# Greasy Groove, Charged Rim: Fitting a Minibinder to a DUF4252 Protein

The target is a DUF4252 domain-containing protein from Chitinophagaceae. Its chosen site poses a mixed chemical problem. Helix residues such as F48, I56, M60, V70 and M77, together with strand residues such as I112 and L119, offer a greasy surface that wants to be covered. Around them stand charged groups: K65, K72, K80, K144 and R165 are positive, E76 and E116 negative. There are also exposed backbone groups near D140 and S123 that can hydrogen-bond. A binder has to satisfy all three at once.

Target sequence: MKSFSLTSIFLLVLFTASFGQVKDAAANLKQQAANMGKALISGDLKTFVLYTYPSIVKSMGGAPKMIEVVKKGIDEMKEKGINFEKVTFGEPAQMVMYGKEWQTTIAQHIEIKMPEGILQNTSTLIAISSDNGVNWTFVDASGKDITSLRKILPNLNPAIKIPPRQRPVLKS

The starting point is a 64-residue minibinder. Its first two helices lay a row of phenylalanines over the greasy surface, and the loop after them, residues 41 to 45, runs along the target's backbone.

Starting binder: MIKKEIKKFVREFLEQFSKNSKNGNIKDVVKEVKAFFAFFFSGLFSSEDELDEIMEELKEELEE

Folding the sequences together gives this model.
């Protein structure tokens, strides 16, 4: 059993509290990404828009317009025999900060059932929280360079790494 | 990945959006469909240029 001085106990508590905050933030991120994926599959576009980064929602004409466009798109795909079959996520990358924003990336793995087969793709999402990792919103950044992304996301930390674009695959 | 299959997918989507457009303006419909794919499904395309290319080809085909 290890002994701790009062100073060591104080430092340990501060360290573990900070570590717990980051761990909780990553767990929240992954859960909220999963919630967004489920919302997309089930057609719950109100929830899907809630997880969309606000400037994207604005650029699409606001939440009511975005819900209309995305819902129309999902419904049309379904009528053509195209369905999101699986949406899963990797682990969040290391978090970085810009001002009060916590920022990272997470891989999104999508399988789309089509009449021709199963379309498989891996995207890179940027995840952003303005409340210390409690709530997260997402932007698909697959294959974009950081300079182009900063035109849309001016607060994006330049240390954010976007992996090279992965080729989608159609499996018959 | 095969551009032809992705283009077919986008065309079907665009045609249905076009039929449901309030003002029927092809430029606005193309803009909306492009934004949808760019912001939510950009990973389906081999490059950003491929999406732009497909949307321009489809716009020209629908304007004929």
């Amino acid at each position: 059993m290890k002994s701790f001085s009062l100073t060591s106990i104080f430092l340990l508590v501060l360290f573990t509290a900070s570590f717990g905050q980051v761990k909780d933030a990553a767990a929240n991120l992954k859960q909220q990404a999963a919630n967004m994926g489920k919302a997309l599959i089930s057609g719950d576009l109100k929830t899907f828009v809630l997880y969309t980064y606000p400037s994207i929602v604005k650029s699409m004409g606001g939440a009511p317009k975005m819900i209309e466009v995305v819902k129309k798109g999902i419904d049309e795909m379904k009528e053509k025999g195209i369905n999101f079959e699986k949406v899963t996520f990797g682990e969040p990358a290391q978090m970085v900060m810009y001002g009060k924003e916590w920022q990272t990336t997470i891989a999104q793995h999508i399988e789309i059932k089509m009449p021709e087969g199963i379309l498989q793709n891996t995207s890179t999402l940027i995840a952003i929280s303005s409340d210390n990792g409690v709530n997260w919103t997402f932007v698909d950044a697959s294959g974009k360079d950081i300079t182009s992304l900063r035109k849309i996301l001016p607060n994006l930390n330049p240390a954010i790494k976007i992996p090279p674009r992965q080729r989608p695959v159609l499996k018959s | 990945m095969i551009k032809k299959e992705i283009k077919k997918f986008v065309r079907e989507f665009l045609e249905q959006f076009s039929k449901n457009s309030k003002n029927g303006n092809i430029k606005d419909v193309v803009k909306e469909v492009k934004a949808f794919f760019a912001f939510f499904f950009s990973g389906l395309f081999s490059s950003e240029d491929e999406l732009d290319e497909i949307m321009e080809e489809l716009k020209e085909e629908l304007e004929e």

Structures and outcomes here are all computed: each step reports a modelled shift in binding, and nothing was measured in a lab. Each step changes two binder residues in the current lead, the best design so far.

## Step 1: S42A and F45A

Both changes fall in the binder's loop. S42 hydrogen-bonds through its backbone to the target's D140 and R165, and its side chain adds another bond to D140. F45 contributes a backbone hydrogen bond to R165. Alanine keeps a backbone but has neither serine's hydroxyl nor phenylalanine's ring.

The pair is predicted to weaken binding greatly, so the starting design remains the current lead. The model no longer settles on a definite placement, which leaves no new contacts to read. Losing the hydroxyl and the ring together may unsettle the loop, but which loss matters more is unclear.

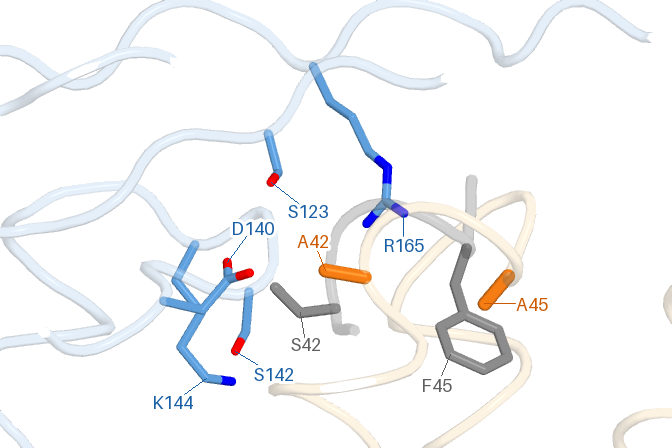
S42A and F45A in the binder loop, near the target's S123, D140, S142, K144 and R165, with old side chains gray, new ones orange and target residues blue. Here and below, any dashes link polar atoms that lie close in one sampled model; a bond that most other predictions lack is treated as absent in the text.

## Step 2: E12I and S42G

E12, on the first helix, makes only slight contact with the target's K80. S42 is the loop serine of step 1, with its backbone bonds to D140 and R165 and its side-chain bond to D140. One change swaps a charge for a greasy side chain; the other removes a side chain altogether.

The modelled interface improves by a large margin, and both changes are carried forward in a new current lead. I12 now lies against G73, E76, M77 and K80. G42 keeps both backbone bonds and gives up only the hydroxyl's. The likely gain is isoleucine's greasy contact with M77, though the two changes were not tested apart.

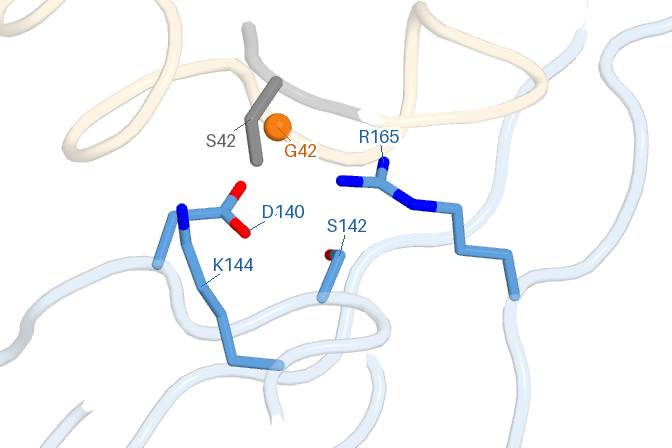
S42G in the binder loop, beside the target's D140, S142, K144 and R165.

## Step 3: E5L and L44S

On the first helix, E5 touches the target's M114, E116 and L170, with its negative charge uncomfortably near that of E116. In the loop, L44 rests against L119 and N121. The first change removes a charge, and the second puts a small polar residue in place of a greasy one.

Predicted affinity decreases sharply, and the current lead stands. L5 keeps all three neighbors and is free of the charge clash, so its contacts show no harm. S44 loses L119 and keeps only a faint touch on N121. Serine is probably too small and polar to cover L119, but E48 also loses its salt bridge with K144, so the blame can't be assigned.

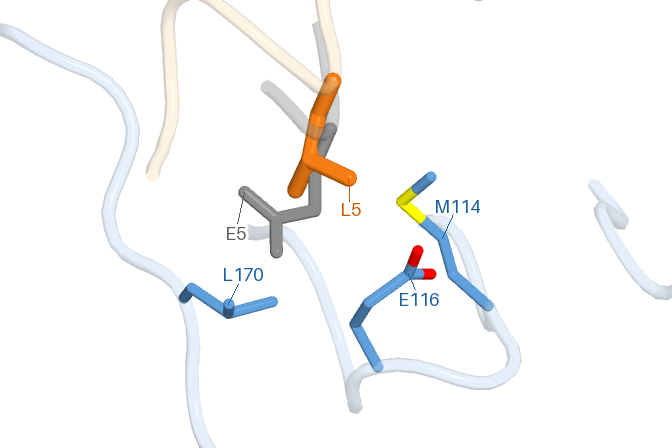
E5L on the binder's first helix, facing the target's M114, E116 and L170.

## Step 4: G43S and S47N

G43 has no side chain, and its backbone hydrogen-bonds to the target's S123 and S142. S47, a little further along, only grazes R165. Both changes add polar atoms.

The pair is predicted to be very damaging, and the current lead is kept. S43 trades the two backbone bonds for a hydrogen bond to N121 and contact with S123, while N47 grazes R165 much as before. A likely reason is that even a small side chain at 43 disturbs the close backbone pairing that glycine allows.

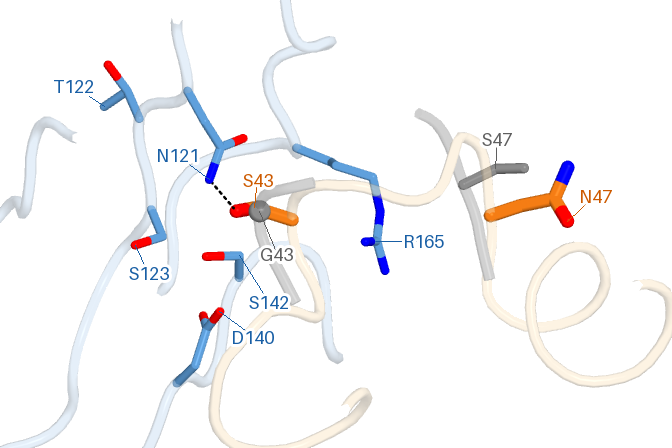
G43S and S47N in the binder, near the target's N121, T122, S123, D140, S142 and R165.

## Step 5: I2T and E48L

I2, near the start of the first helix, covers the target's P168 and L170. E48, at the start of the third helix, forms salt bridges with K144 and R165. Threonine is more polar than isoleucine, and leucine has no charge to offer.

The modelled interface deteriorates badly, so the lead does not change. The binder shifts on the target, T2 holds no steady contact, and L48 lies against K144 with a backbone bond to G143. Leucine can't pair with two positive residues, and threonine is less suited to a greasy patch; either could contribute.

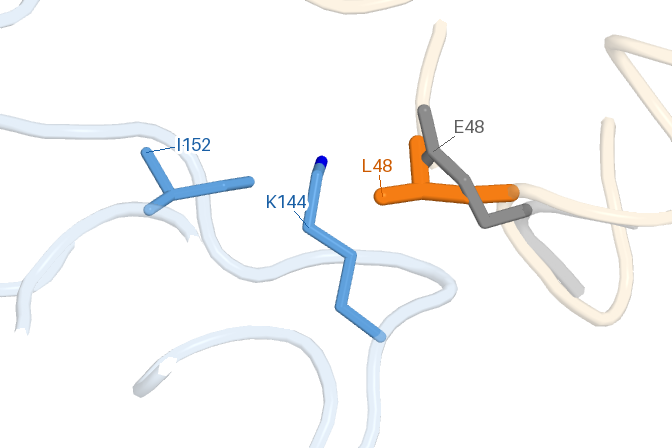
E48L beside the target's K144 and I152, with the old binder laid onto the new pose.

## Step 6: I2V and S46E

I2 again starts from its contacts with the target's P168 and L170. S46, in the loop, lightly touches R165, R167 and P168. Valine is a slightly smaller greasy residue, while glutamate brings a negative charge toward two arginines.

Together they are predicted to diminish binding, and the current lead remains. At the changed positions the contacts look sound: V2 reaches L119 as well as P168 and L170, and E46 lies against R167. The visible losses are elsewhere, in G43's bond to S142 and E48's salt bridge with K144. The new charge may disturb that nearby network, though this is only a guess.

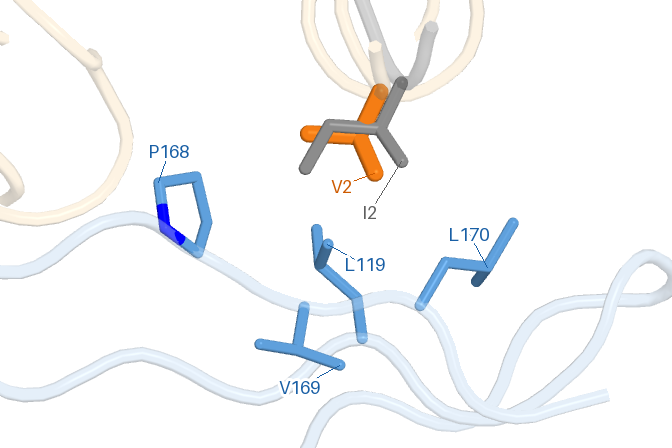
I2V on the binder's first helix, by the target's L119, P168, V169 and L170.

## Step 7: I12L and S46F

I12 lies against the target's G73, E76, M77 and K80. S46 has its light touch on R165, R167 and P168. Leucine has the same number of atoms as isoleucine in a different branching, and phenylalanine is far larger than serine.

Binding is predicted to weaken severely, and the lead stays as it was. No definite placement emerges, so contacts can't explain the result. The bulky ring in the loop is one plausible cause; the altered shape at 12 is another.

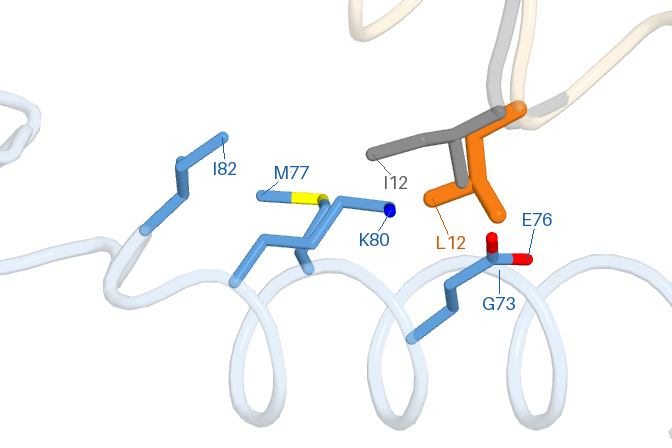
I12L near the target's G73, E76, M77, K80 and I82, with the variant laid onto the earlier design's pose.

## Step 8: I12R and G43Y

I12 has the same four neighbors as in step 7, and G43 its backbone bonds to the target's S123 and S142. Arginine would bring a positive charge to the first position, and tyrosine a large ring to the second.

This pair is predicted to be highly damaging; neither change is kept. The model again fails to commit to one arrangement. Arginine is a poor substitute for greasy contact with M77 and would sit near the like-charged K80, while tyrosine puts bulk where there was none.

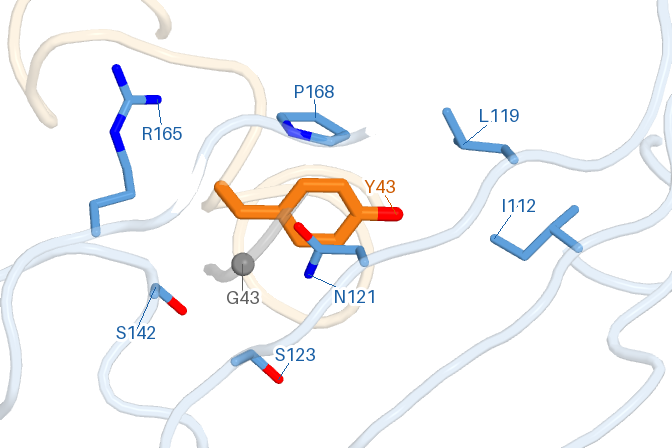
G43Y in the binder loop, near the target's I112, L119, N121, S123, S142, R165 and P168.

## Step 9: F13Y and F36W

F13, on the first helix, covers the target's V70, G73 and M77. F36, on the second, also rests against V70. Tyrosine is phenylalanine plus a hydroxyl, and tryptophan is a larger aromatic.

Predicted affinity drops steeply, leaving the current lead in place. With no settled placement there are no contacts to compare. Tryptophan may be too large for the space beside V70, but this step alone can't separate it from the tyrosine.

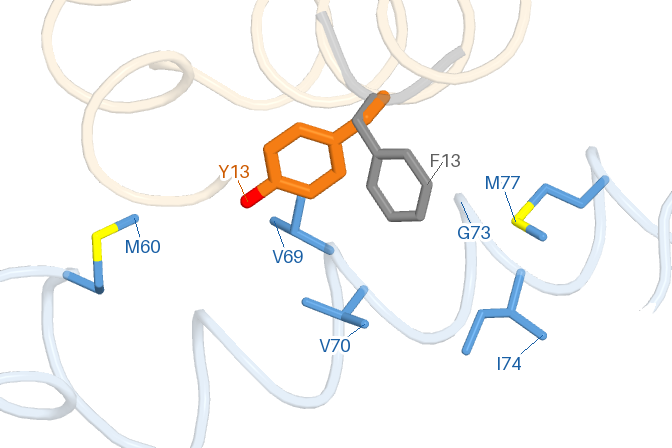
F13Y near the target's M60, V69, V70, G73, I74 and M77, with the variant laid onto the earlier design's pose.

## Step 10: I12V and G42R

I12 lies against the target's G73, E76, M77 and K80, and G42 hydrogen-bonds through its backbone to D140 and R165. Valine trims the greasy side chain; arginine adds a long, positive one to the loop.

The modelled interface becomes much worse, and the lead holds. V12 loses only G73. R42 keeps the backbone bond to D140, adds a side-chain bond to that residue's backbone and touches A141, S142 and K144, but the bond to R165 is gone. The likeliest fault is arginine's positive charge close to K144.

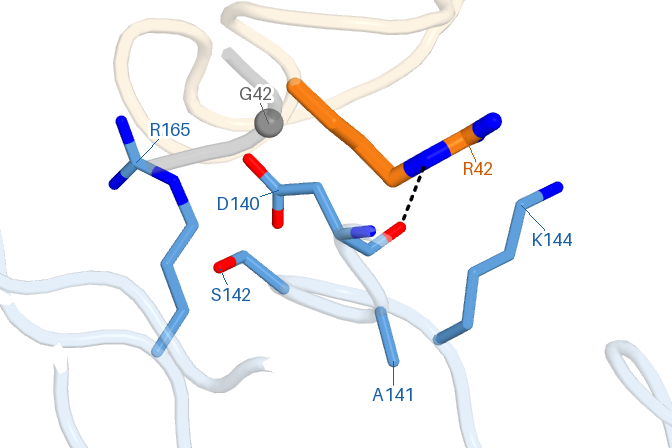
G42R in the binder loop, beside the target's D140, A141, S142, K144 and R165.

## Step 11: F17I and G43L

F17, on the first helix, covers the target's M60 and V69. G43 makes its backbone bonds to S123 and S142. Isoleucine stays greasy but loses the ring, and leucine places a greasy side chain on the loop.

The two are predicted to weaken binding drastically, so both are dropped. Once more the model gives no dependable placement. Bulk at 43 is a reasonable suspect, since the glycine there lies close to the target's backbone, but the lost ring at 17 can't be excluded.

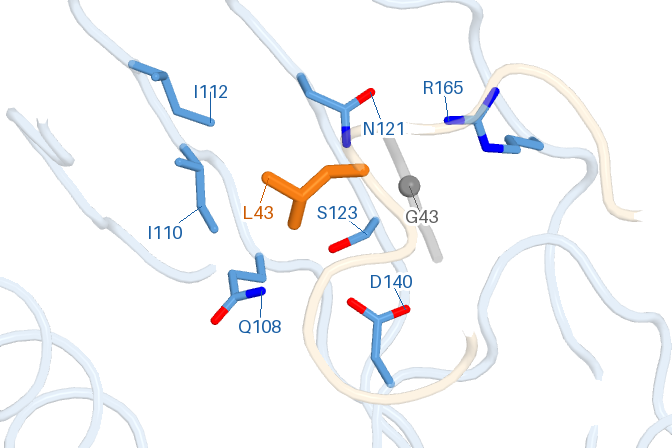
G43L in the binder loop, near the target's Q108, I110, I112, N121, S123, D140 and R165.

## Step 12: F39V and E48W

F39, on the second helix, covers the target's I56, V139 and I152, and shares a backbone hydrogen bond with D140. E48 holds its salt bridges with K144 and R165. Valine is much smaller than phenylalanine, and tryptophan is large and uncharged.

A large loss of affinity is predicted, and the current lead survives. V39 touches only T52 and I56, and W48 merely rests against K144. Valine is probably too small to fill the ring's place, and the lost salt bridges may add to the damage.

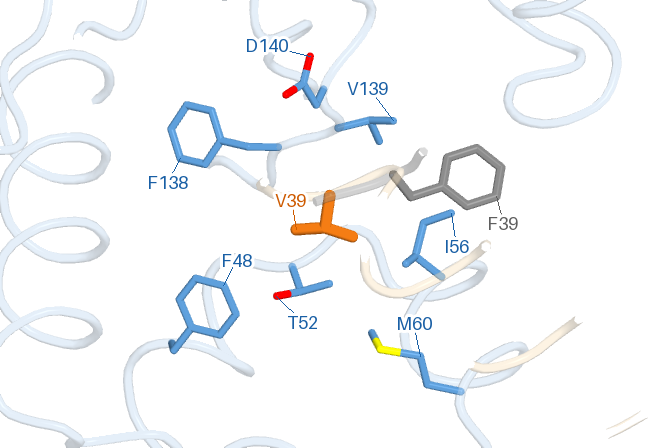
F39V on the binder's second helix, near the target's F48, T52, I56, M60, F138, V139 and D140.

## Step 13: E5L and N20D

E5L returns with a new partner. E5 touches the target's M114, E116 and L170, its charge close to E116's. N20, near the end of the first helix, lies against K65 and V69, and aspartate would give it a negative charge.

The pair is predicted to be damaging, though less so than E5L with L44S. The lead is unchanged. L5 again keeps its three neighbors without the clash. D20 stays on V69, loses K65 and sits near E68, whose matching negative charge probably repels it.

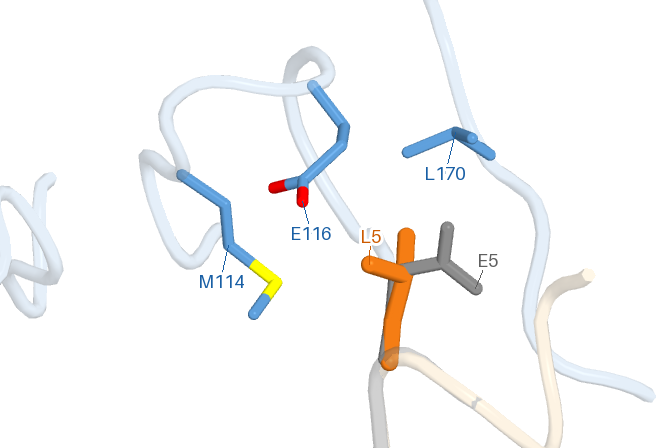
E5L on the binder's first helix, with the target's M114, E116 and L170.

## Step 14: I2E and F45E

I2 covers the target's P168 and L170, and F45 offers its backbone bond to R165. Both changes replace a greasy side chain with a negative one.

The modelled interface falls apart, and the lead is untouched. No reliable placement remains to inspect. At position 2, a charged side chain is badly matched to greasy neighbors such as L170, which may be reason enough; the part played by F45E is unknown.

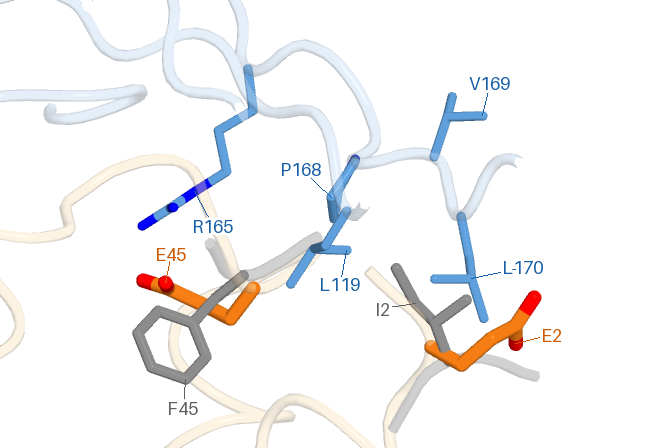
I2E and F45E near the target's L119, R165, P168, V169 and L170, with the variant laid onto the earlier design's pose.

## Step 15: I2V and F40W

I2V appears again, starting from contacts with the target's P168 and L170. F40, on the second helix, sits among F48, T52, I56 and M66. Tryptophan is larger and can also hydrogen-bond.

Binding is predicted to weaken, and neither change is adopted. V2 again adds L119 to its contacts. W40 gains a hydrogen bond to T52 but loses I56. Tryptophan's extra size may fit this pocket poorly, although the contacts don't settle which change does the harm.

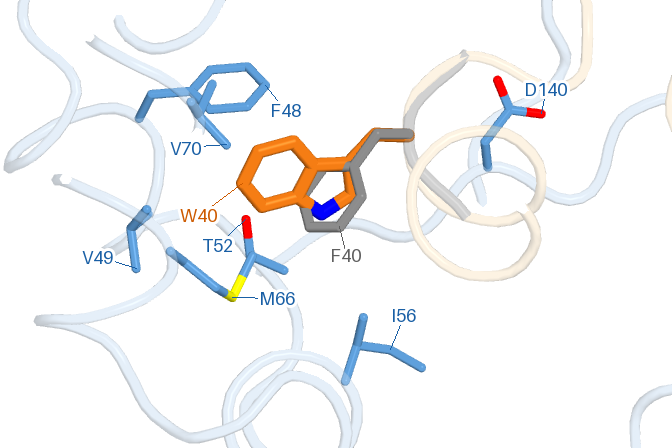
F40W on the binder's second helix, near the target's F48, V49, T52, I56, M66, V70 and D140.

## Step 16: E5H and F36M

E5 has its usual neighbors, M114, E116 and L170 on the target, and F36 rests against V70. Histidine removes the negative charge, and methionine exchanges a flat ring for a flexible chain.

The pair is predicted to be severely damaging, and the current lead continues. Yet H5 keeps all three contacts, and M36 even adds M60 to V70. These contacts don't explain the fall. Losing the rigid aromatic ring at 36 is a possible cause.

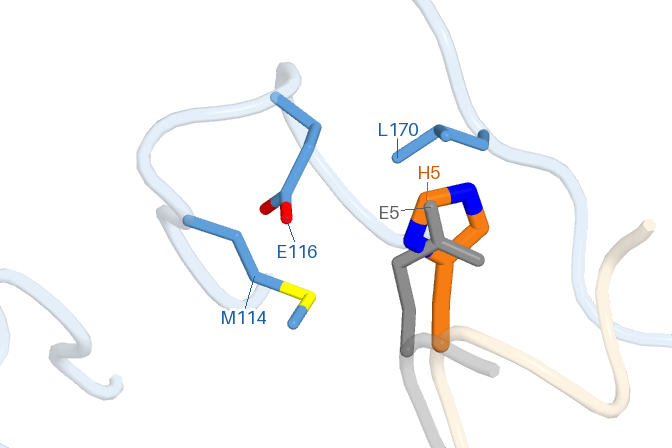
E5H on the binder's first helix, facing the target's M114, E116 and L170.

## Step 17: F13Y and F40Y

F13Y returns, this time beside F40Y. F13 covers the target's V70, G73 and M77; F40 sits among F48, T52, I56 and M66. Each phenylalanine gains a hydroxyl and keeps its ring.

The pair is predicted to be tolerated, with binding about level, so the lead isn't replaced. Y13 loses V70, while Y40 loses I56 and gains a hydrogen bond to T52. Keeping both rings probably preserves most of the greasy contact. The result also makes F13Y a less likely culprit in step 9, and shifts suspicion toward F36W.

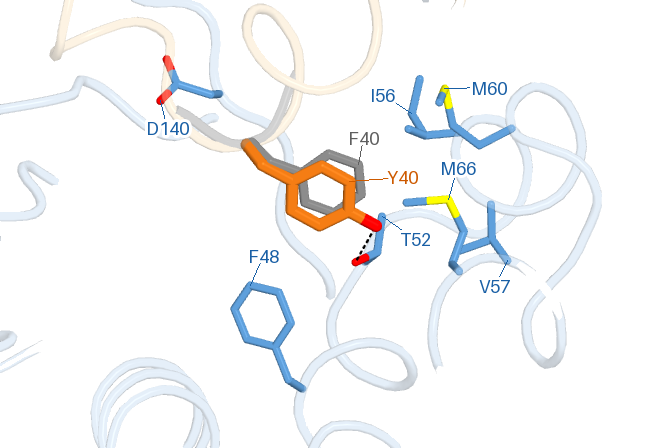
F40Y on the binder's second helix, near the target's F48, T52, I56, V57, M60, M66 and D140.

## Step 18: F9I and A38L

F9, on the first helix, reaches the target's M77, I82, I112, M114 and L119. A38, on the second, just grazes D140 and K144. One greasy residue shrinks and another grows.

The changes are predicted to strengthen binding, and both join the current lead. The contacts don't explain why: I9 keeps only I82 and I112, and L38 still just grazes the target, now including R165. Leucine's larger greasy side chain might help the binder's own packing, but that is conjecture, and the two changes were never separated.

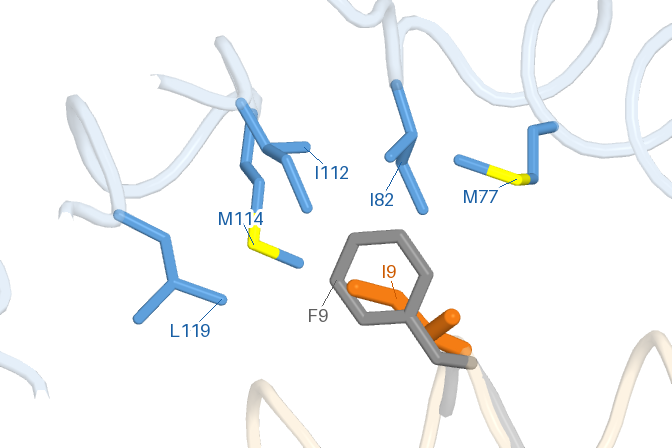
F9I on the binder's first helix, near the target's M77, I82, I112, M114 and L119.

## Step 19: L44S and S46E

Two earlier changes meet here. L44 rests against the target's L119, and S46 lightly touches R165, R167 and P168. Both new residues are polar, and one is charged.

Predicted affinity decreases, and the lead from step 18 stays. S44 forms a hydrogen bond to N121 and E46 a salt bridge with R167, yet L119 loses its cover from L44. The new polar contacts probably don't repay that greasy one.

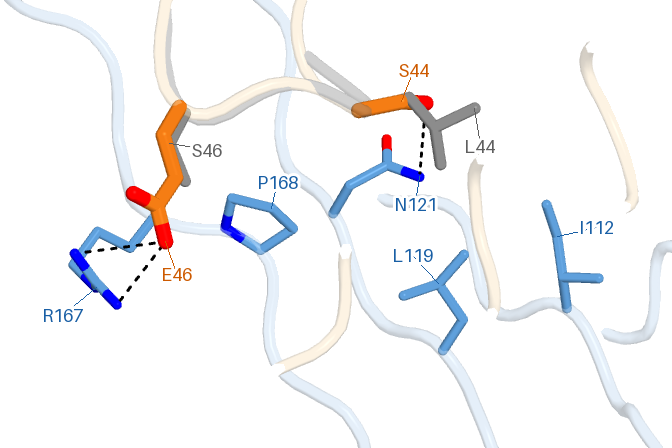
L44S and S46E in the binder loop, near the target's I112, L119, N121, R167 and P168.

## The final design

The best design is the lead from step 18, which carries E12I, S42G, F9I and A38L. It is predicted to bind far more strongly than the starting design.

Final binder: MIKKEIKKIVRIFLEQFSKNSKNGNIKDVVKEVKAFFLFFFGGLFSSEDELDEIMEELKEELEE

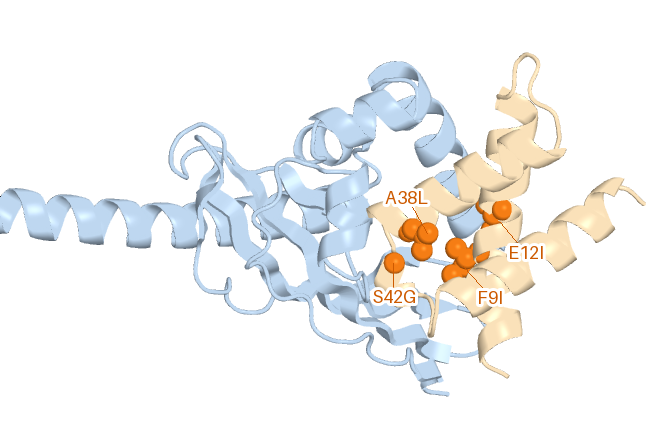
The whole final complex, with the target pale blue, the binder pale orange and the side chains that differ from the start shown as orange spheres.

## What this target wants from a binder

The predictions favor a greasy first helix. Position 12 does best as isoleucine against G73 and M77: leucine, valine and arginine all came with losses, though each had a partner. Position 2 also favors isoleucine, and position 9 accepts it in place of phenylalanine.

Aromatic rings suit positions 13, 17, 36, 39 and 40, which cover the surface from F48 to M77. Tyrosine looks acceptable at 13 and 40. Tryptophan at 36 or 40, and smaller or ringless residues at 17, 36 and 39, appeared only in weaker designs.

In the loop, glycine at 43 is the most consistent lesson: serine, tyrosine and leucine all accompanied large predicted losses. Glycine at 42 belongs to the best design, and arginine there risks a clash with K144. Position 44 favors leucine over L119.

At the rim, charges should be opposite to their neighbors. E48 suits K144, E32 suits K65 and K8 suits E116. E5 looks mismatched beside E116, yet neither leucine nor histidine came with a gain, so it is best left alone until it is tested singly. Since every step joined two changes, single changes would be the most useful next test.